The target is the (S)-ureidoglycine aminohydrolase cupin domain-containing protein.

Target sequence: MTTLASGIKLDSSPSEAELKSLGVTSWPTWGCEASNFPWSYSSTETAYVLKGRVIVTPDGGEPVEVKAGDLVTFPAGMSCTWDVKEAVHKHYKFH

Starting nanobody (VHH), numbered sequentially along the chain: AVQLQASGGGFVQPGGSLRLSCAASGFTSSIYTMGWFRQAPGKEREFVSYILLNNDYTYYEDSVKGRFTISRDNSKNTVYLQMNSLRAEDTATYYCAAGRYGPLSLDDDDNIYWGQGTQVTVSS

Here is the predicted structure of the unmutated complex.
């Protein structure tokens, strides 16, 4: 069994032009309060974070902080733990 | 769309047990979480429990932890709430819920499908 420890792409200052080109505002949204839960990706997700702060730790990998204003891509096949530090709200799309 | 059918409510004395069921139908491939909320008369709807369908992780509100157990069948279409050691404070309408992403949150209603409630009454 292979654990995909990394492959997360993070842009902490995505341009308005890039967000518009992706069509981020047409994507569904999701959010939750501070919490901690395991998660895994069968499909690649791209997300734009509107509010909050999360520490995402791939299994066997280094923790990654994801927060308001970030554009992030989570690779298919990754298992991780989400540690939501501040209530999060985001646009997301699975590819 | 996803339809949720809850059942199993009833009357029980304090200390008793009930098992609620919630069956999902329709476009069920779009849901990743199922769970339960409850609402007592005159109170706000509150979280009880959820199960993540991709890894069977379960989570409980503190007042029910150790007394309630959420589970699902292998088909992923039905979840159960086994409620043991029931108290008068557990009296409420219980609602099954399903979501299109991680944990269920009332602050993000757009991602929640709701079932009809089933009444649980705990009284001596």
């Amino acid at each position: 069994m292979t654990t995909l420890a990394s492959g997360i792409k993070l842009d902490s200052s995505p341009s308005e032009a890039e967000l518009k080109s992706l069509g981020v505002t047409s994507w569904p949204t999701w959010g939750c309060e501070a919490s901690n839960f395991p998660w895994s990706y069968s499909s690649t997700e791209t997300a734009y974070v509107l509010k909050g702060r999360v520490i995402v730790t791939p299994d066997g990998g280094e923790p990654v902080e994801v927060k308001a204003g970030d554009l992030v891509t989570f690779p298919a096949g990754m298992s991780c733990t989400w540690d939501v530090k501040e209530a999060v709200h985001k646009h997301y799309k699975f590819h | 769309a996803v339809q949720l059918q809850a059942s199993g409510g009833g009357f029980v004395q304090p200390g008793g047990s009930l098992r609620l069921s919630c069956a999902a139908s329709g476009f069920t491939s779009s849901i990743y979480t199922m769970g339960w909320f409850r609402q007592a008369p005159g109170k706000e709807r509150e979280f009880v429990s959820y199960i993540l369908l991709n890894n069977d992780y379960t989570y409980y509100e503190d007042s029910v932890k150790g007394r309630f157990t959420i589970s699902r069948d292998n088909s992923k279409n039905t979840v159960y709430l086994q409620m043991n050691s029931l108290r008068a404070e557990d009296t409420a309408t219980y609602y099954c819920a399903a979501g299109r992403y991680g944990p269920l949150s009332l602050d993000d209603d757009d991602n929640i499908y709701w079932g009809q409630g089933t009444q649980v009454t705990v009284s001596s």

All structures and effects on binding described here are computed predictions, not measurements.

## Trial 1: Asn54Thr/Pro103Val

With Asn54Thr/Pro103Val in the binder, predicted affinity falls sharply. In the starting design, Asn54 in CDR2 rests against target Trp39. Pro103 in CDR3 lies against target Trp30 and Phe37, and its backbone hydrogen-bonds to Trp30. The variant cannot be placed reliably on the target, so its contacts are unknown, and neither mutation can be singled out.

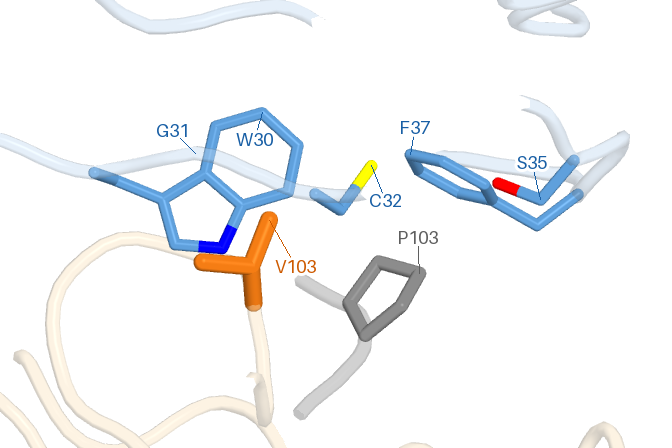
Pro103Val laid onto the earlier pose, with the old side chain gray, the new one orange and target residues, including Trp30 and Phe37, blue. In every panel, a dashed line is a polar contact in that particular model; some don't hold up in repeat predictions, and the text doesn't count them.

## Trial 2: Asn54Phe/Pro103Val

Asn54Phe/Pro103Val also gives a large predicted loss. Again there is no dependable pose. Valine at 103 is common to both trials, which suggests that proline's rigid ring helps hold CDR3 against target Trp30 and Phe37, although position 54 changes each time too.

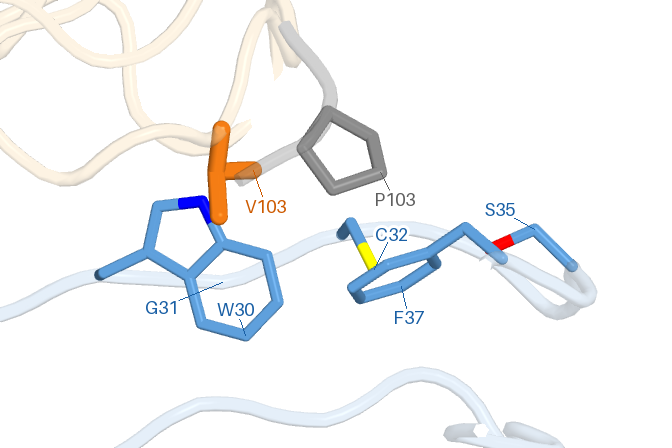
Pro103Val laid onto the earlier pose, near target Trp30, Cys32 and Phe37.

## Trial 3: Tyr50Ile/Asp107Tyr

Computed binding goes down with Tyr50Ile/Asp107Tyr. Binder Tyr50 in CDR2 only grazes target Phe37, while Asp107 in CDR3 sits near the similarly charged target Glu33. Removing that repulsion might be expected to help, but the variant's placement is too uncertain to explain the loss. The starting design remains the best design so far.

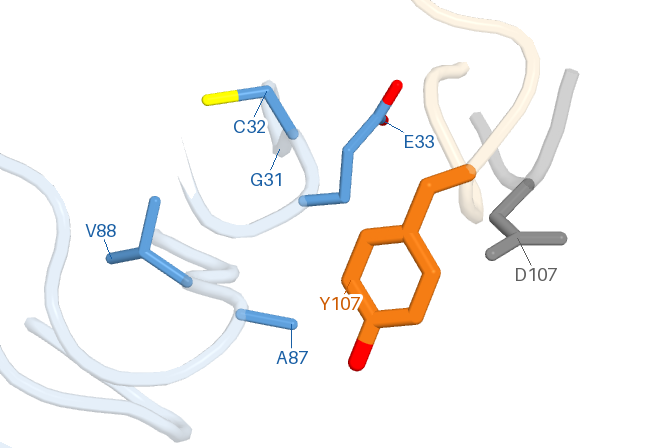
Asp107Tyr with target Gly31, Cys32 and Glu33.

## Trial 4: Tyr101Phe

Tyr101Phe brings a large predicted gain. Binder Tyr101 in CDR3 contacts target Trp30, Glu45, Lys90, Tyr92 and Phe94, hydrogen-bonding to Glu45 and Lys90. Phenylalanine gives up those bonds and the Glu45 contact, but adds target Phe37, Trp39, Tyr41 and Trp82, along with a backbone hydrogen bond to Trp30. Binder Pro103 also reaches target Cys32.

The likely explanation is that, without its hydroxyl, the ring settles more fully into a pocket lined with aromatic side chains, and this fit outweighs the lost hydrogen bonds. Phe101 is carried forward.

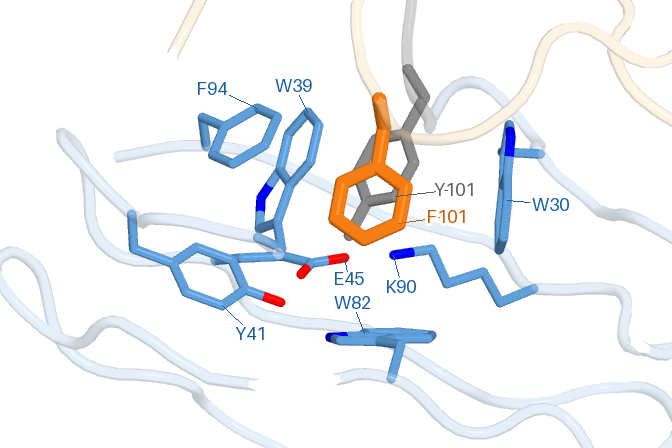
Tyr101Phe among target Trp30, Trp39, Tyr41, Glu45, Trp82 and Lys90.

## Trial 5: Tyr32Phe/Phe101Met

Tyr32Phe/Phe101Met is predicted to be strongly deleterious. Binder position 32 in CDR1 touches target Trp39 with either ring. Met101 keeps the backbone bond to target Trp30, but loses Phe37, Trp39, Tyr41 and Trp82 and meets Glu45 instead. A flexible hydrophobic chain seems a poor substitute for a flat ring here, though Tyr32Phe may share the cost.

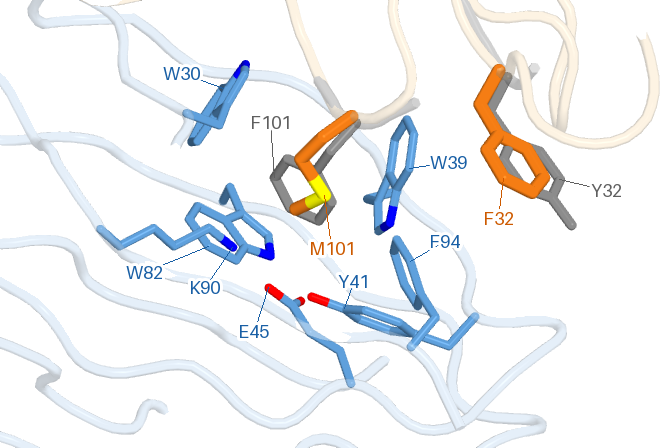
Tyr32Phe/Phe101Met with target Trp30, Trp39, Glu45 and Phe94.

## Trial 6: Leu52Phe/Leu53Trp

Predicted affinity increases with Leu52Phe/Leu53Trp in CDR2. Binder Phe52 lies against target Phe37 and Trp39, as leucine does, and neither residue at 53 makes a consistent target contact. Elsewhere, binder Tyr32 gains target Phe94 and binder Arg100 gains target Tyr92. Binder Tyr57 loses its hydrogen bond to the target Asn36 backbone, and Pro103 leaves target Cys32.

A ring at 52 may suit its aromatic neighbors better, or Trp53 may adjust the loop. Both mutations are carried forward, with their contributions unresolved.

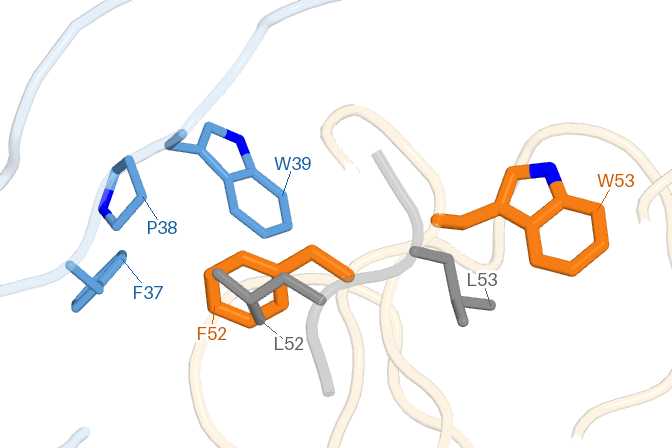
Leu52Phe/Leu53Trp with target Phe37, Pro38 and Trp39.

## Trial 7: Asn54Pro

Asn54Pro sends computed binding steeply down. In the best design so far, Asn54 touches target Trp39 and Ser40 and hydrogen-bonds to the Ser40 backbone. The variant has no reliable pose. Proline cannot donate a hydrogen bond and restricts the backbone, so a distorted CDR2 is a plausible cause.

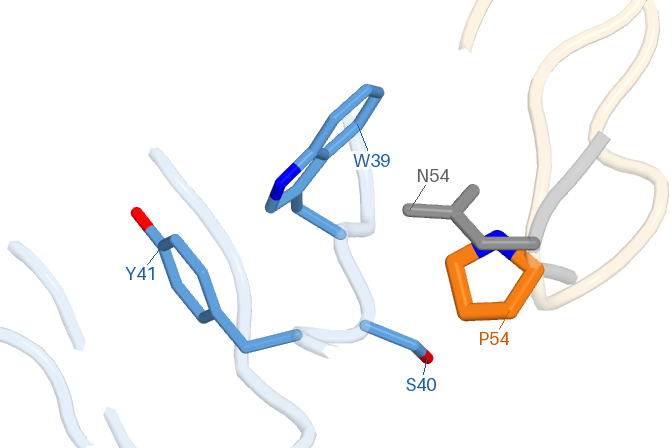
Asn54Pro laid onto the earlier pose, beside target Trp39, Ser40 and Tyr41.

## Trial 8: Trp53Leu/Phe101Tyr

A large predicted loss follows Trp53Leu/Phe101Tyr. Binder position 53 still has no lasting target contact. Tyr101 hydrogen-bonds to target Tyr41, Glu45 and Lys90 but loses Phe37, and binder Arg100 parts from target Tyr92. This agrees with trial 4 in casting suspicion on the hydroxyl, but leaves the value of Trp53 open.

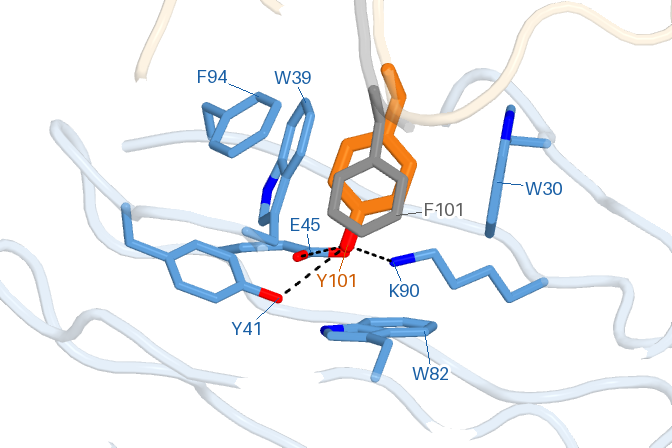
Phe101Tyr among target Trp30, Tyr41, Glu45 and Lys90.

## Trial 9: Tyr32Leu/Met34Arg

With Tyr32Leu/Met34Arg in CDR1, predicted affinity rises. Binder Tyr32 contacts target Trp39 and Phe94 and hydrogen-bonds to Ser42, whereas leucine keeps only Trp39. Neither methionine nor arginine at 34 consistently touches the target, and binder Asp108 gains a contact with target Gly31. These contacts do not readily explain the improvement. The pair joins the best design so far.

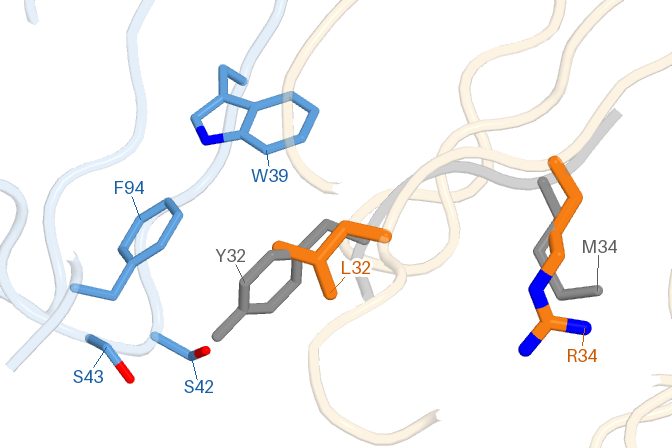
Tyr32Leu/Met34Arg with target Trp39, Ser42 and Phe94.

## Trial 10: Asn111Gln

Asn111Gln is predicted to be neutral. Binder Asn111 in CDR3 hydrogen-bonds to the backbone of target Thr29. The longer glutamine bonds instead to the target Gly31 backbone and touches Trp30, while binder Ser105 loses target Cys32. This looks like an even trade along one target strand, and Asn111 stays.

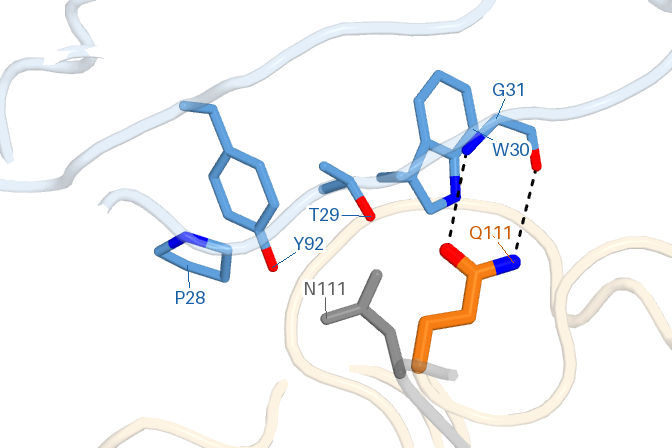
Asn111Gln beside target Thr29, Trp30 and Gly31.

## Trial 11: Phe52Leu/Phe101Tyr

Predicted affinity decreases greatly with Phe52Leu/Phe101Tyr. Binder Leu52 retains target Phe37 and Trp39, and binder Tyr57 gains Phe37. Tyr101 again bonds to target Tyr41, Glu45 and Lys90, but loses both Phe37 and its backbone bond to Trp30. The larger contact changes are at 101, although Leu52 may contribute to the result.

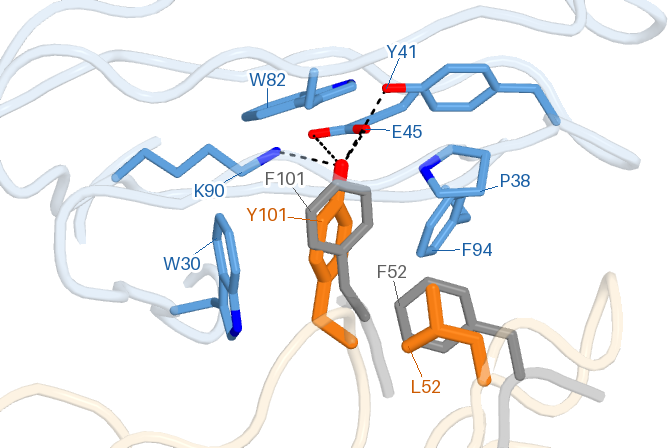
Phe52Leu/Phe101Tyr with target Trp30, Pro38, Tyr41, Glu45 and Lys90.

## Trial 12: Phe52Tyr

Phe52Tyr produces a large predicted loss. Both rings lie against target Phe37 and Trp39, so the contacts offer no explanation. One possibility is that the added hydroxyl is partly shielded from water without finding a hydrogen-bond partner on the target. Phe52 is retained.

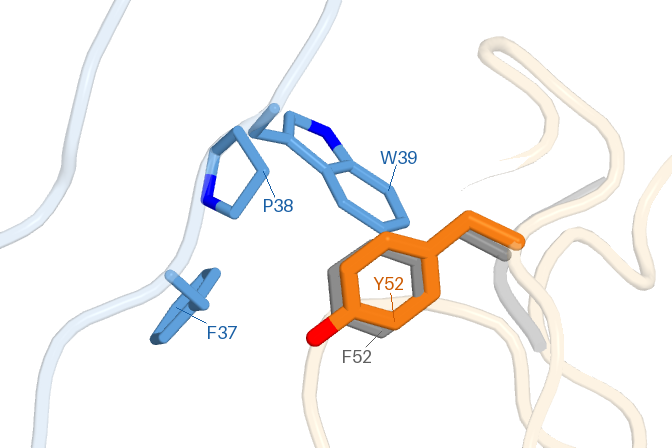
Phe52Tyr beside target Phe37, Pro38 and Trp39.

## Trial 13: Leu32Asp/Asp107Thr

Computed binding is about unchanged by Leu32Asp/Asp107Thr. Binder Asp32 keeps target Trp39 and adds a hydrogen bond to Ser42. Thr107 removes the like charge near target Glu33 but makes no stable contact. Binder Phe52 gains target Pro38, and binder Arg100 and Phe101 gain target Phe94. Against this, binder Asn54, Phe101 and Ser105 lose target Trp39, Tyr92 and Cys32, respectively. The changes may cancel, and the pair is not kept.

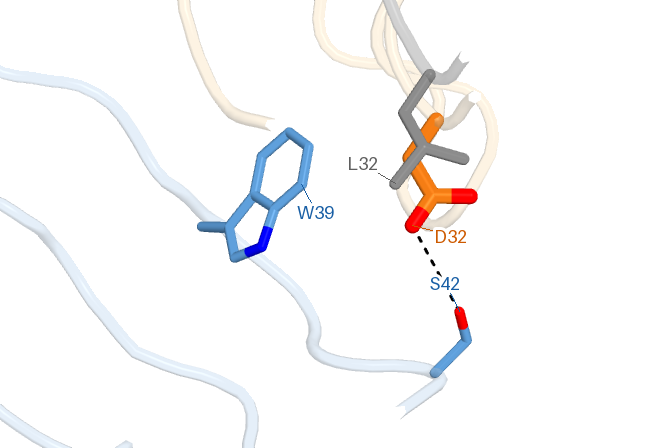
Leu32Asp with target Trp39 and Ser42.

## Trial 14: Asn54Thr

Asn54Thr leaves predicted affinity roughly level. Asparagine touches target Trp39 and bonds to the Ser40 backbone, while threonine simply rests against Ser40. That hydrogen bond therefore seems dispensable, which favors backbone restriction as the problem with proline in trial 7. The result also points to Pro103Val as the cause in trial 1, though the surrounding design now differs. Asn54 stays.

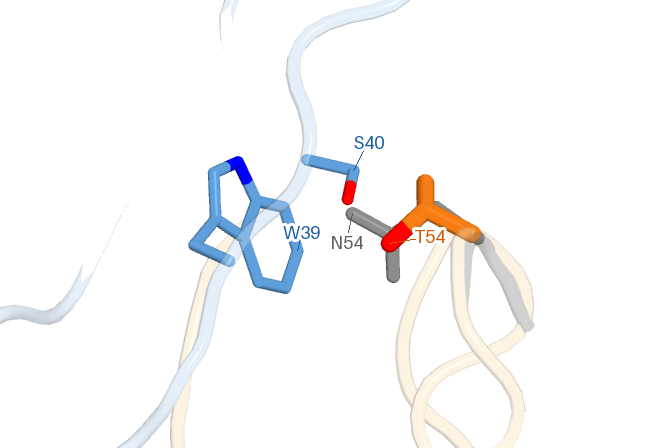
Asn54Thr beside target Trp39 and Ser40.

## Trial 15: Arg100Lys

Arg100Lys in CDR3 is predicted to be neutral. Arginine lies against target Pro28 and Tyr92, and lysine keeps only Tyr92. Either long, positively charged side chain appears to serve, and the Pro28 contact probably adds little. The best design so far keeps Arg100.

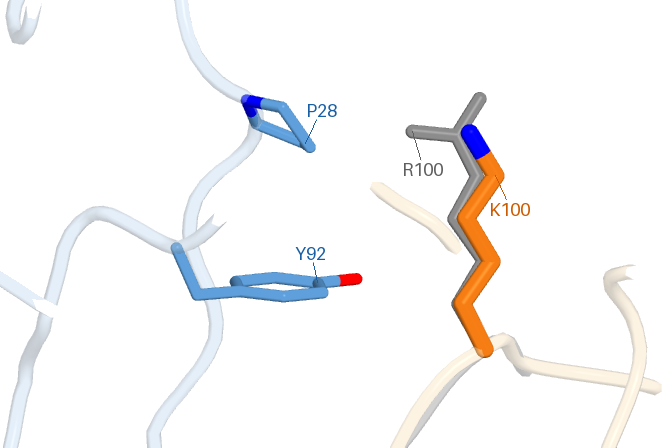
Arg100Lys with target Pro28 and Tyr92.

## Trial 16: Thr33Leu/Asn55Met

With Thr33Leu/Asn55Met, predicted affinity falls steeply. Binder Thr33 in CDR1 only brushes target Trp39, and Asn55 in CDR2 hydrogen-bonds to the backbone of target Pro38. Methionine lacks asparagine's amide, and leucine may crowd its surroundings, but the variant has no trustworthy pose in which to check either idea.

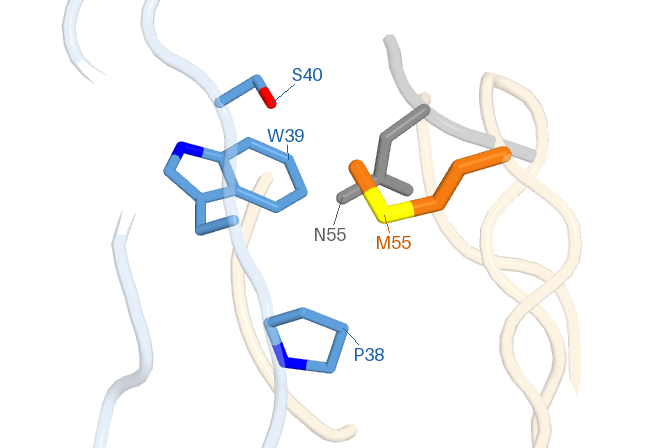
Asn55Met near target Pro38, Trp39 and Ser40.

## Trial 17: Phe101Tyr

Phe101Tyr on its own is predicted to be strongly deleterious. Tyrosine keeps the backbone bond to target Trp30 and adds hydrogen bonds to Tyr41, Glu45 and Lys90, yet again loses Phe37. Binder Ser105 and Asp108 also lose their packing against target Cys32 and Gly31, respectively.

The hydroxyl may draw the ring toward polar partners at the expense of aromatic packing. This mutation could by itself account for trials 8 and 11, so those say little about binder positions 53 and 52.

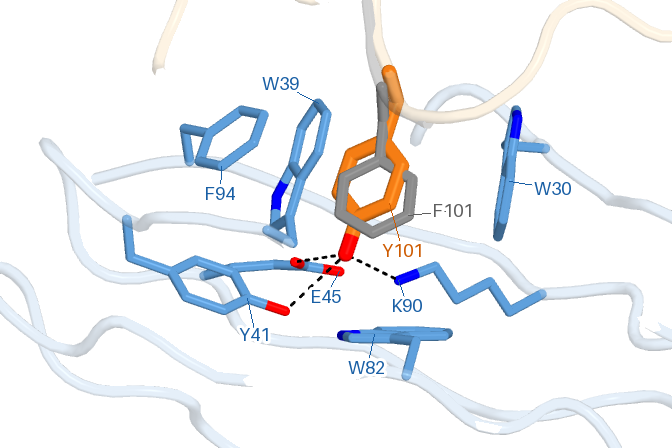
Phe101Tyr among target Trp30, Trp39, Tyr41, Glu45 and Lys90.

## Trial 18: Leu32Glu/Gly102Phe

Computed binding goes down sharply with Leu32Glu/Gly102Phe. Binder Glu32 still touches target Trp39, but the nanobody adopts a different pose. Gly102 in CDR3 lightly contacts target Trp30, Phe37 and Trp39, whereas Phe102 skims Thr29, Trp30 and Tyr92. There may be no room for a ring at 102 in the original arrangement, although an effect of Glu32 cannot be excluded.

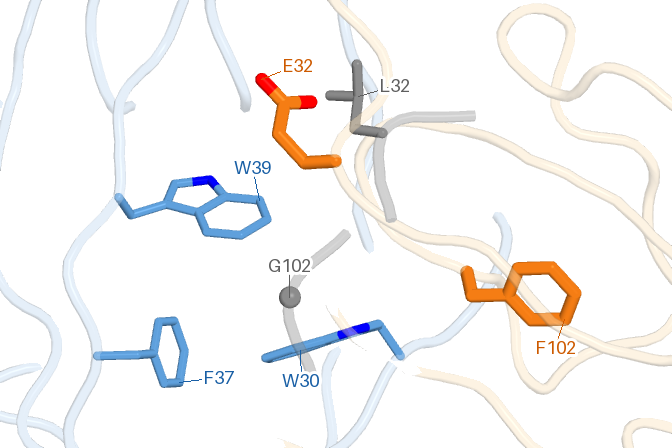
Leu32Glu/Gly102Phe with target Trp30, Phe37 and Trp39.

## Trial 19: Asn55Tyr/Pro103Arg

Asn55Tyr/Pro103Arg gives a large predicted loss. It replaces both the asparagine bonded to the target Pro38 backbone and the proline seated against target Trp30 and Phe37. A long, charged arginine may fit that seat poorly, but the variant's placement is uncertain and either mutation could be responsible.

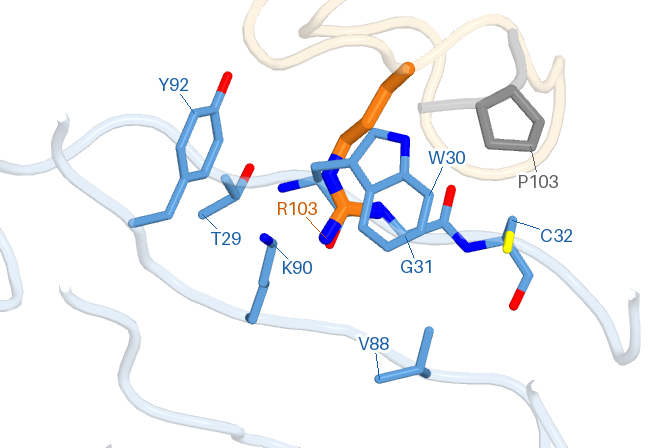
Pro103Arg laid onto the earlier pose, near target Trp30, Cys32 and Lys90.

## The resulting design

The best design overall comes from trial 9 and carries Tyr32Leu/Met34Arg/Leu52Phe/Leu53Trp/Tyr101Phe. Its predicted affinity is far higher than that of the starting design, and its interface is modelled with confidence.

Final sequence: AVQLQASGGGFVQPGGSLRLSCAASGFTSSILTRGWFRQAPGKEREFVSYIFWNNDYTYYEDSVKGRFTISRDNSKNTVYLQMNSLRAEDTATYYCAAGRFGPLSLDDDDNIYWGQGTQVTVSS

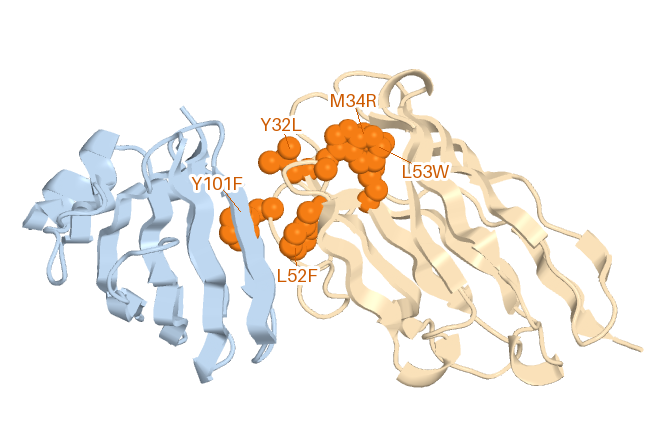
The whole final complex, with the target pale blue, the binder pale orange and the side chains that differ from the start as orange spheres.

Above all, the predictions favor phenylalanine at binder position 101, in the pocket formed by target Trp30, Phe37, Trp39, Tyr41, Trp82, Lys90 and Tyr92. Tyrosine and methionine both touch target Glu45 and miss Phe37, and tyrosine's extra hydrogen bonds do not restore predicted affinity. Around this center, nonpolar binder side chains cover the target's rings: Pro103 on Trp30 and Phe37, Phe52 on Phe37 and Trp39, and Leu32 on Trp39. The predicted gains with Phe52 and Leu32 are shown only in combination with Trp53 and Arg34, respectively.

At the edges, binder Asn54, Asn55, Asp108 and Asn111 hydrogen-bond to the target backbone, and Asp110 bonds to target Thr29. Parts of this rim are tolerant: Thr54, Lys100, Gln111 and the Asp32/Thr107 pair in the binder are all predicted to be neutral.

The predictions disfavor a ring hydroxyl at binder position 52 or 101 and proline at 54. Less certainly, because the evidence comes from paired mutations, they also disfavor replacing Asn55, Gly102 or Pro103. Overall, they favor phenylalanine rings against the target's aromatic surface, a compact glycine and proline after Phe101, and polar side chains along the target's exposed backbone.